Side-chain swaps in a minibinder against a Corynebacterium Nudix hydrolase domain-containing protein

The starting design was a 71-residue helical minibinder set against a Nudix hydrolase domain-containing protein from Corynebacterium. All structures and binding effects described here were predicted by computation, and none was measured in a laboratory.

Target sequence, possibly one domain of the protein: MPIPDFILKLRSKIGHDPLWLPAVTAVVIRDVPADAPLWAVPEVLMVRRVDNGEWTPVCGITEPGEEPHVTAVREVKEETGLDAKVEALLGVGAVGPVTYGNGDVSSYMDTAMRLSVVGDDVPVVGDDENSDVGWFSVARLPATNPRFRMVIADAVAQMKHPGGFRPRMGYTKRSR

Starting binder sequence: MSEAAREILNIFELFSDYFSDEEEKELEEVLLEIIEKYKDNEEKLRAIYKVLFDSIFSGESTVEVMKKFLQ

Computed backbone of the complex, before any changes:
Amino acid sequence: MPIPDFILKLRSKIGHDPLWLPAVTAVVIRDVPADAPLWAVPEVLMVRRVDNGEWTPVCGITEPGEEPHVTAVREVKEETGLDAKVEALLGVGAVGPVTYGNGDVSSYMDTAMRLSVVGDDVPVVGDDENSDVGWFSVARLPATNPRFRMVIADAVAQMKHPGGFRPRMGYTKRSR
Amino acid sequence: MSEAAREILNIFELFSDYFSDEEEKELEEVLLEIIEKYKDNEEKLRAIYKVLFDSIFSGESTVEVMKKFLQ
Repeated sequence: MPIPDFILKLRSKIGHDPLWLPAVTAVVIRDVPADAPLWAVPEVLMVRRVDNGEWTPVCGITEPGEEPHVTAVREVKEETGLDAKVEALLGVGAVGPVTYGNGDVSSYMDTAMRLSVVGDDVPVVGDDENSDVGWFSVARLPATNPRFRMVIADAVAQMKHPGGFRPRMGYTKRSR
Repeated sequence: MSEAAREILNIFELFSDYFSDEEEKELEEVLLEIIEKYKDNEEKLRAIYKVLFDSIFSGESTVEVMKKFLQ
């Protein structure tokens, strides 16, 4: 995703100083078709970052005045070309601080959500920030940050047992 | 390691946050024994993999469900 204009304006005034920003993680799940083999499991949409080669769910910064579910849908469309809708809140948590290659420092309050595809589910690389996009079985995820594994697991758990799911409060190990 | 065995371990790791430390340790030991017991039976391992996945959301003890494959 390109750097939002409001961030560019802030950076022109504060340089690399730490920012604290709202962000979303959009976990787009494609469930198993009714006619699939009994052993089939859901798939998650992932994008591959140009800057570090990491596979992640779609992530993005919430623009001023934008609600997080609107951010999630917008970022999925921008990064993958897919139309999606938000099905559920997965949780909230702190991310960072992250130091980028240009020296910028940002921390985030992240809102994670499960989304589903509306209509066509064939993604394309939608911007210059990602080099690849694809659907991955949750049983065969590519290497990804532990935080992303947490939200992918949460998305599957919420989808499979919506009445028993409690949204995550922070990116720490769940208490059972 | 077979494809089904790998998927069993991947599912276990993905959902490890949903088990206590004690349950996680015990479940891992049980799953490794299951994989060894059925190493030459990919169809059985695939069935076991799906039982593992479904048990996580069932409210039953996943460890107890998986132990039945060792009996």

Binder helix 1 laid I11, L14, F15 and Y18 across a largely nonpolar patch that included target V138, A139, A153, V156 and A157. Helix 3 placed R46, Y49 and K50 around target W39, while F53 and F57 met target V156 and K160. Acidic side chains on helices 1 and 2 formed salt bridges with target R140, R168 and K173.

Each variant was made from the best design so far, called the parent. Target residues are marked as such, and all others belong to the binder.

1. The first variant combined I11E and F57W. I11 had rested on target V138 and A139, and F57 on target V156, A157 and K160. Predicted affinity was far lower, and both swaps were dropped. E11 made no lasting contact, while W57 traded target V156 for H161, adding a backbone hydrogen bond there. Putting a charge on a nonpolar patch was probably costly, though the tryptophan may have shared the blame.

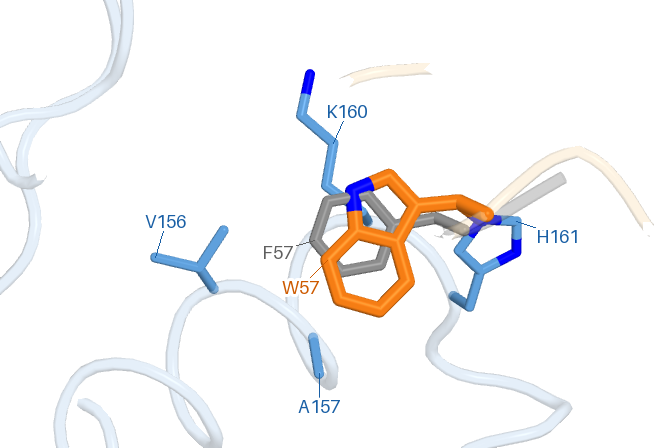
F57W beside target V156, A157, K160 and H161, with the old side chain in gray, the new one in orange and target residues in blue. Only one of the repeated predictions is pictured each time, with dashes for its possible hydrogen bonds; the text counts only contacts that most of the models share.

2. L14K replaced a leucine that lay against target V138, R149 and A153. The swap was predicted to destabilize the complex greatly and was not kept. The binder shifted, bringing K14 to target A139 and R140 and moving E3 and E7 onto target W39. E3 lost its salt bridge. Burying a lysine beside an arginine is unfavorable, which may explain why the binder moved.

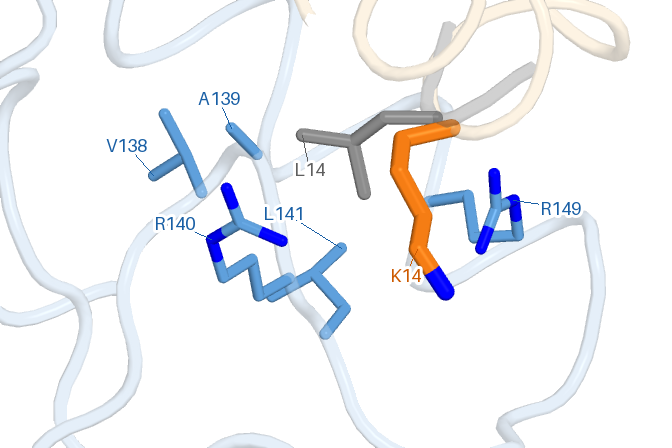
L14K, with the old binder laid onto the new pose, near target V138, A139, R140, L141 and R149.

3. F15L came with E24M. F15 had touched target A153 and V156, and E24 had formed a salt bridge with target K173. This variant ranked worse, so the parent stayed. L15 reached only target A153, and M24 had no steady partner. The smaller nonpolar footprint, the missing charge pair or both could have been responsible.

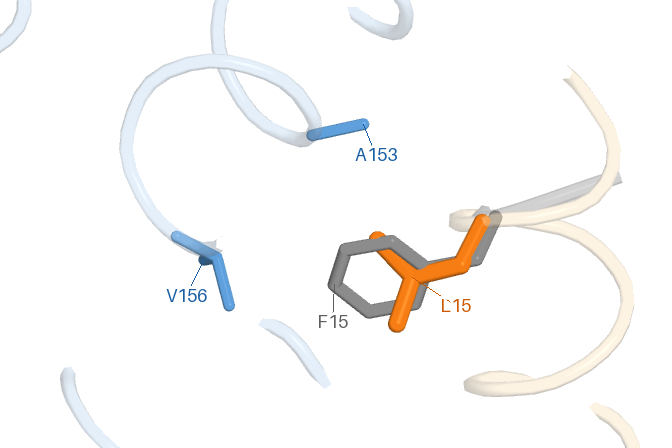
F15L with target A153 and V156.

4. K50N shortened a side chain that had leaned on target L38 and W39. Predicted affinity was essentially unchanged, and the swap was set aside. N50 still met target W39, suggesting that neither the positive charge nor the reach to target L38 contributed much.

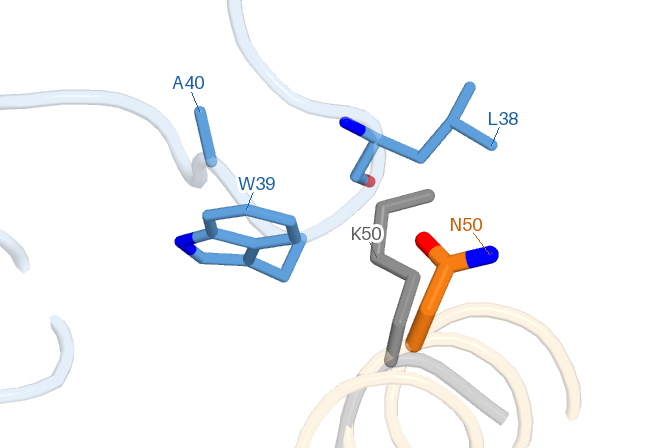
K50N with target L38, W39 and A40.

5. I11N was paired with F19A. I11 had covered target V138 and A139, whereas F19, in a loop, had only grazed target K173 and R176. The pair ranked far worse and was discarded. N11 scarcely reached target A139, and A19 kept a faint contact with target R176. A polar residue at position 11 had again given up nonpolar packing, a likely cause, although removing the F19 ring might also have disturbed the binder.

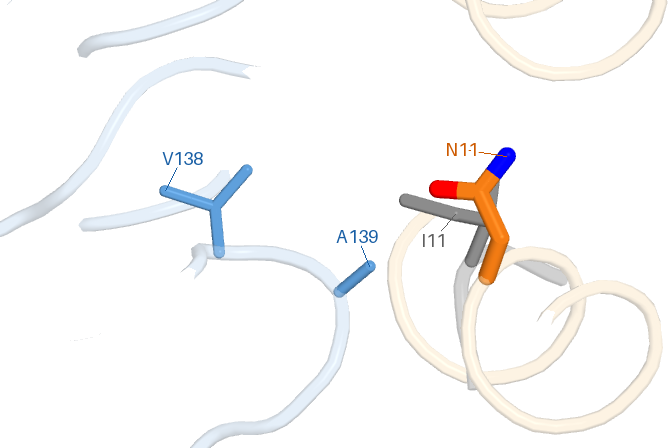
I11N with target V138 and A139.

6. E23N removed a charge from helix 2, where the glutamate had just brushed target R176. The variant ranked about level with the parent, which was retained. N23 had no persistent contact with the target, and so light a touch had apparently been worth little.

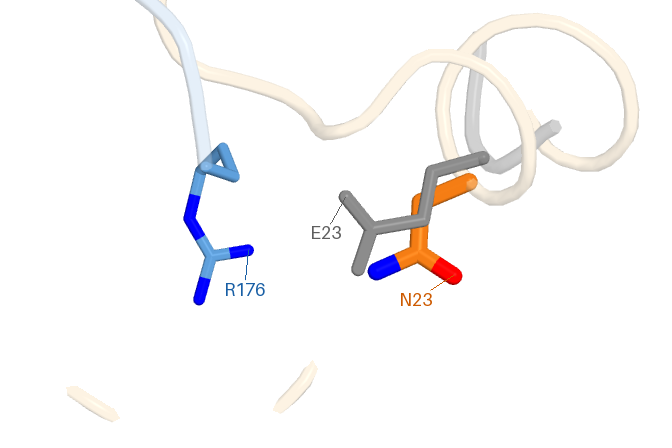
E23N with target R176.

7. E7D and L52F were made together. E7 had packed against target A139 and R140 and formed a salt bridge with the arginine, while L52 had no steady target contact. The pair was predicted to stabilize the complex, and this variant became the parent. D7 kept the salt bridge and the contact with target A139, and F52 stayed off the interface. The contacts did not explain the gain. A shorter acid may lose less freedom on binding, or the ring may have improved the binder's own packing, but neither swap was tested alone.

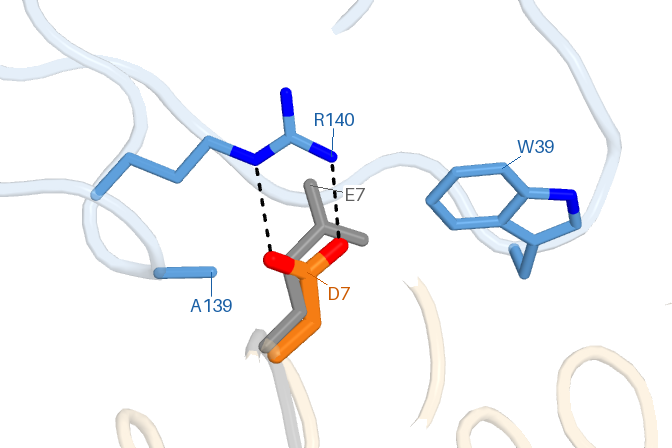
E7D with target W39, A139 and R140.

8. R46I and F57I put two isoleucines on helix 3. R46 had lain against target W39, and F57 against target V156, A157 and K160. Predicted affinity was lower, and neither swap was carried forward. I46 still touched target W39, but I57 exchanged target V156 for H161. Elsewhere, L14 and D17 gained contacts, while D7, I11 and Y49 lost their packing on target A139, V138 and V41, respectively. Poorer fit at position 57 was a plausible cause, though the two swaps could not be separated here.

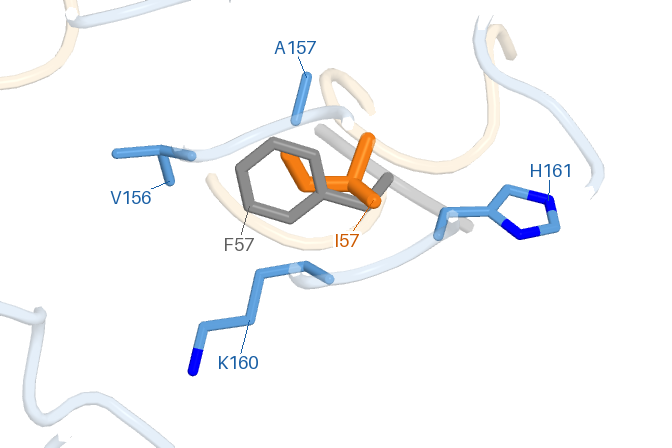
F57I with target V156, A157, K160 and H161.

9. R46K exchanged the arginine on target W39 for another long, positive side chain. The ranking hardly moved, and R46 stayed. K46 met the same tryptophan, presumably because either residue can lay its chain along an aromatic ring.

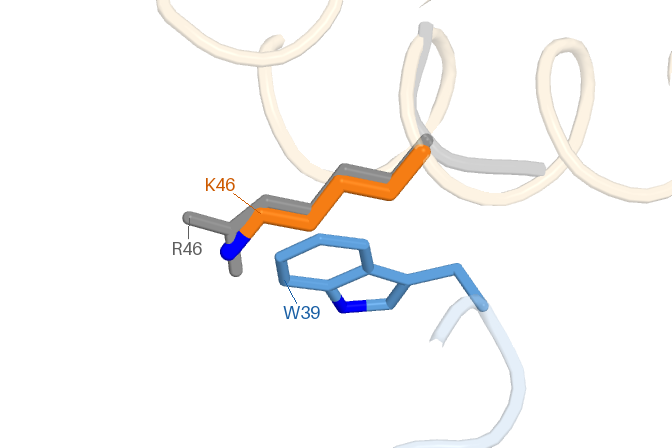
R46K with target W39.

10. A47I enlarged a helix 3 residue that had no regular contact with the target. It was predicted neither to stabilize nor to destabilize the complex appreciably, so the parent stood. I47 did not engage the target either, which probably left the extra bulk with nothing to contribute.

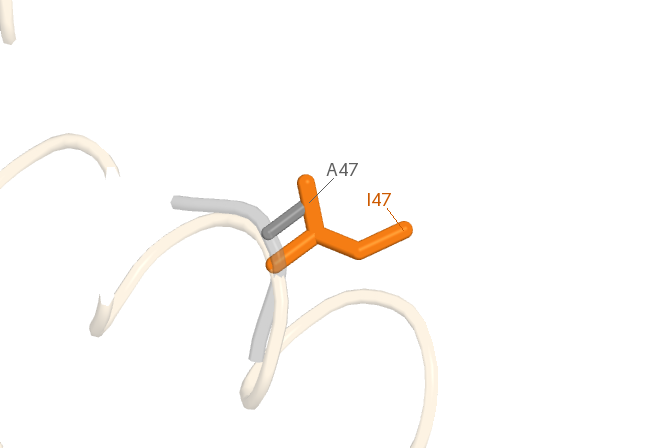
A47I, with no target residue close enough to be drawn.

11. S16A and D21A altered two neighbors of target K173, which S16 had touched lightly and D21 had held in a salt bridge. Predicted affinity stayed about the same, and the swaps were not adopted. A21 barely reached the lysine, while the backbone of A16 formed a hydrogen bond to it. The new bond may have offset the lost bridge, or the bridge may have mattered little.

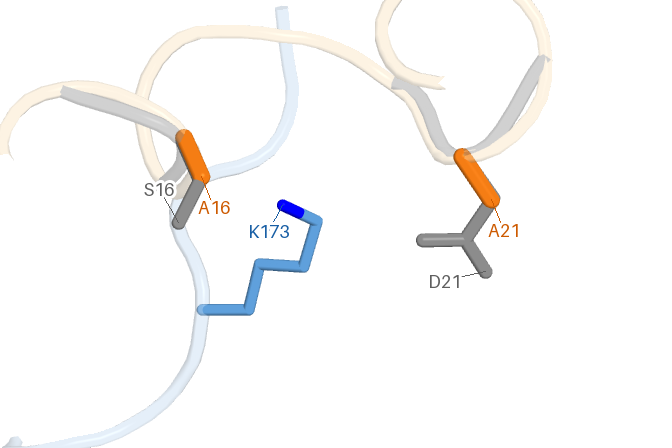
D21A and S16A with target K173.

12. Y49F removed the hydroxyl from a ring that sat on target W39 and V41. Predicted affinity was higher, and the swap joined E7D and L52F in a new parent. F49 touched the same two residues, so the contacts alone gave no reason. The tyrosine had formed a hydrogen bond to the backbone of target W39 in the starting design, but no longer did in its immediate parent. Phenylalanine may therefore have avoided the cost of stripping water from an unpaired hydroxyl.

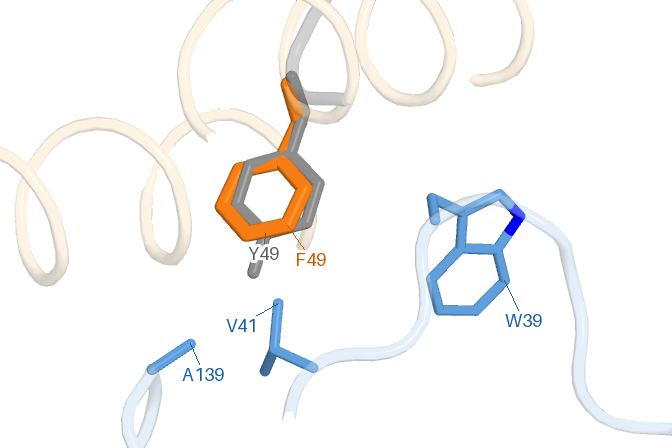
Y49F with target W39, V41 and A139.

13. I11W put a large aromatic residue where isoleucine had fitted against target V138 and A139. It ranked far worse and was rejected. W11 reached target V41, V138 and V156, and E13, S16 and D17 gained contacts. However, D7, K50 and F53 lost their packing on target A139, W39 and P42, respectively. The bulky ring probably wedged into the interface, which suggested that position 11 needed a suitable size as well as nonpolar character.

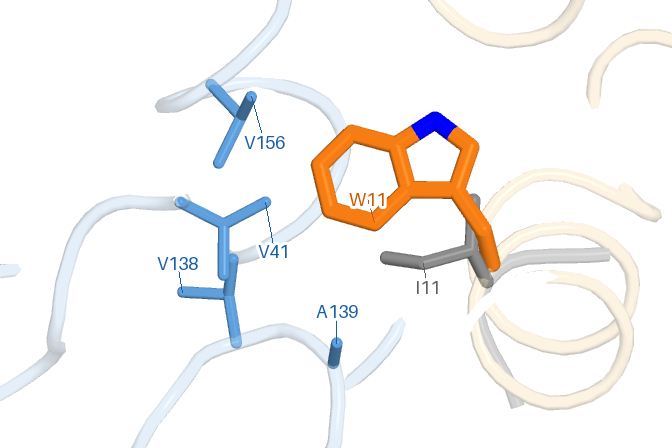
I11W with target V41, V138, A139 and V156.

14. D7H was combined with F57Y. D7 had touched target A139 and paired with target R140, while F57 had covered target V156, A157 and K160. Together the swaps were predicted to destabilize the complex, and the parent remained. H7 kept the alanine contact but lost the salt bridge. Y57 left target V156 for H161, as tryptophan and isoleucine had, and K50 and F53 lost some packing while L14 and F19 gained contacts. Either the missing charge or the displaced ring could have accounted for the result.

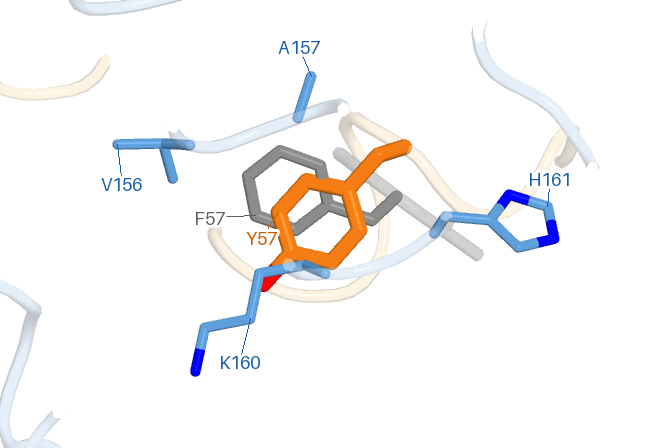
F57Y with target V156, A157, K160 and H161.

15. D17Q neutralized an aspartate that had formed salt bridges with target R168 and R174, packed against target K173 and R174, and hydrogen-bonded to the latter's backbone. The variant ranked much the same as the parent and did not replace it. Q17 lay against target M150, with hydrogen bonds to that residue's backbone and to target R168. These new contacts may have made up for the lost ones.

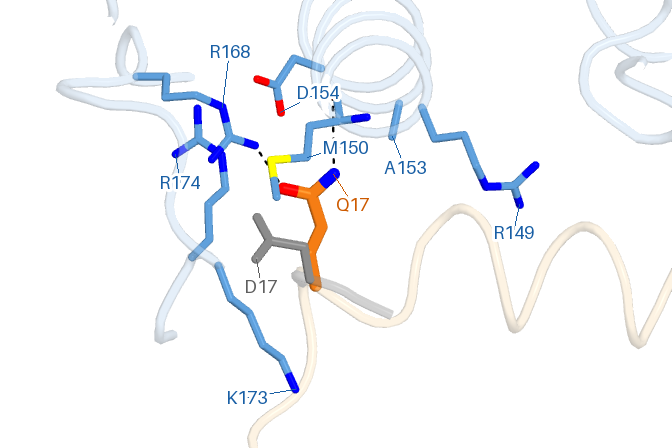
D17Q with target R149, M150, A153, D154, R168, K173 and R174.

The best design overall was variant 12, which carried E7D, Y49F and L52F. It ranked far better than the starting design, and its interface was predicted with confidence.

Final binder sequence: MSEAARDILNIFELFSDYFSDEEEKELEEVLLEIIEKYKDNEEKLRAIFKVFFDSIFSGESTVEVMKKFLQ

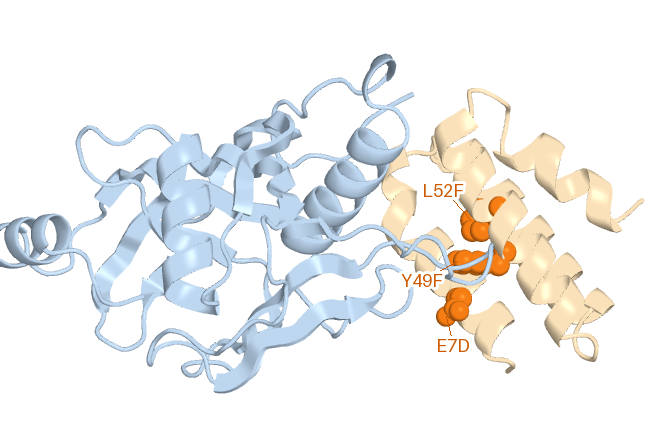
The whole final complex, with the target in pale blue, the binder in pale orange and the side chains changed by E7D, Y49F and L52F as orange spheres.

The predictions favored a closely fitted nonpolar center, above all I11 and L14 on the patch around target V138, A139 and A153. Lysine at 14 and tryptophan at 11 each sharply lowered predicted affinity, as did both pairs of swaps that made position 11 polar. Around that center, phenylalanine was preferred to tyrosine at 49, against target W39 and V41. It also appeared to suit positions 15 and 57, where it reached target V156, although those were only changed alongside other swaps. F53 and Y18 made broad contacts but went untested.

At the positively charged rim, the predictions favored keeping an acid at 7 beside target R140, with aspartate ranking better in company with F52. Positions 17, 21, 23, 46, 47 and 50 tolerated the swaps tried. The changes to avoid were charge or excess bulk in the center, and probably any swap that gave up contact with target V156.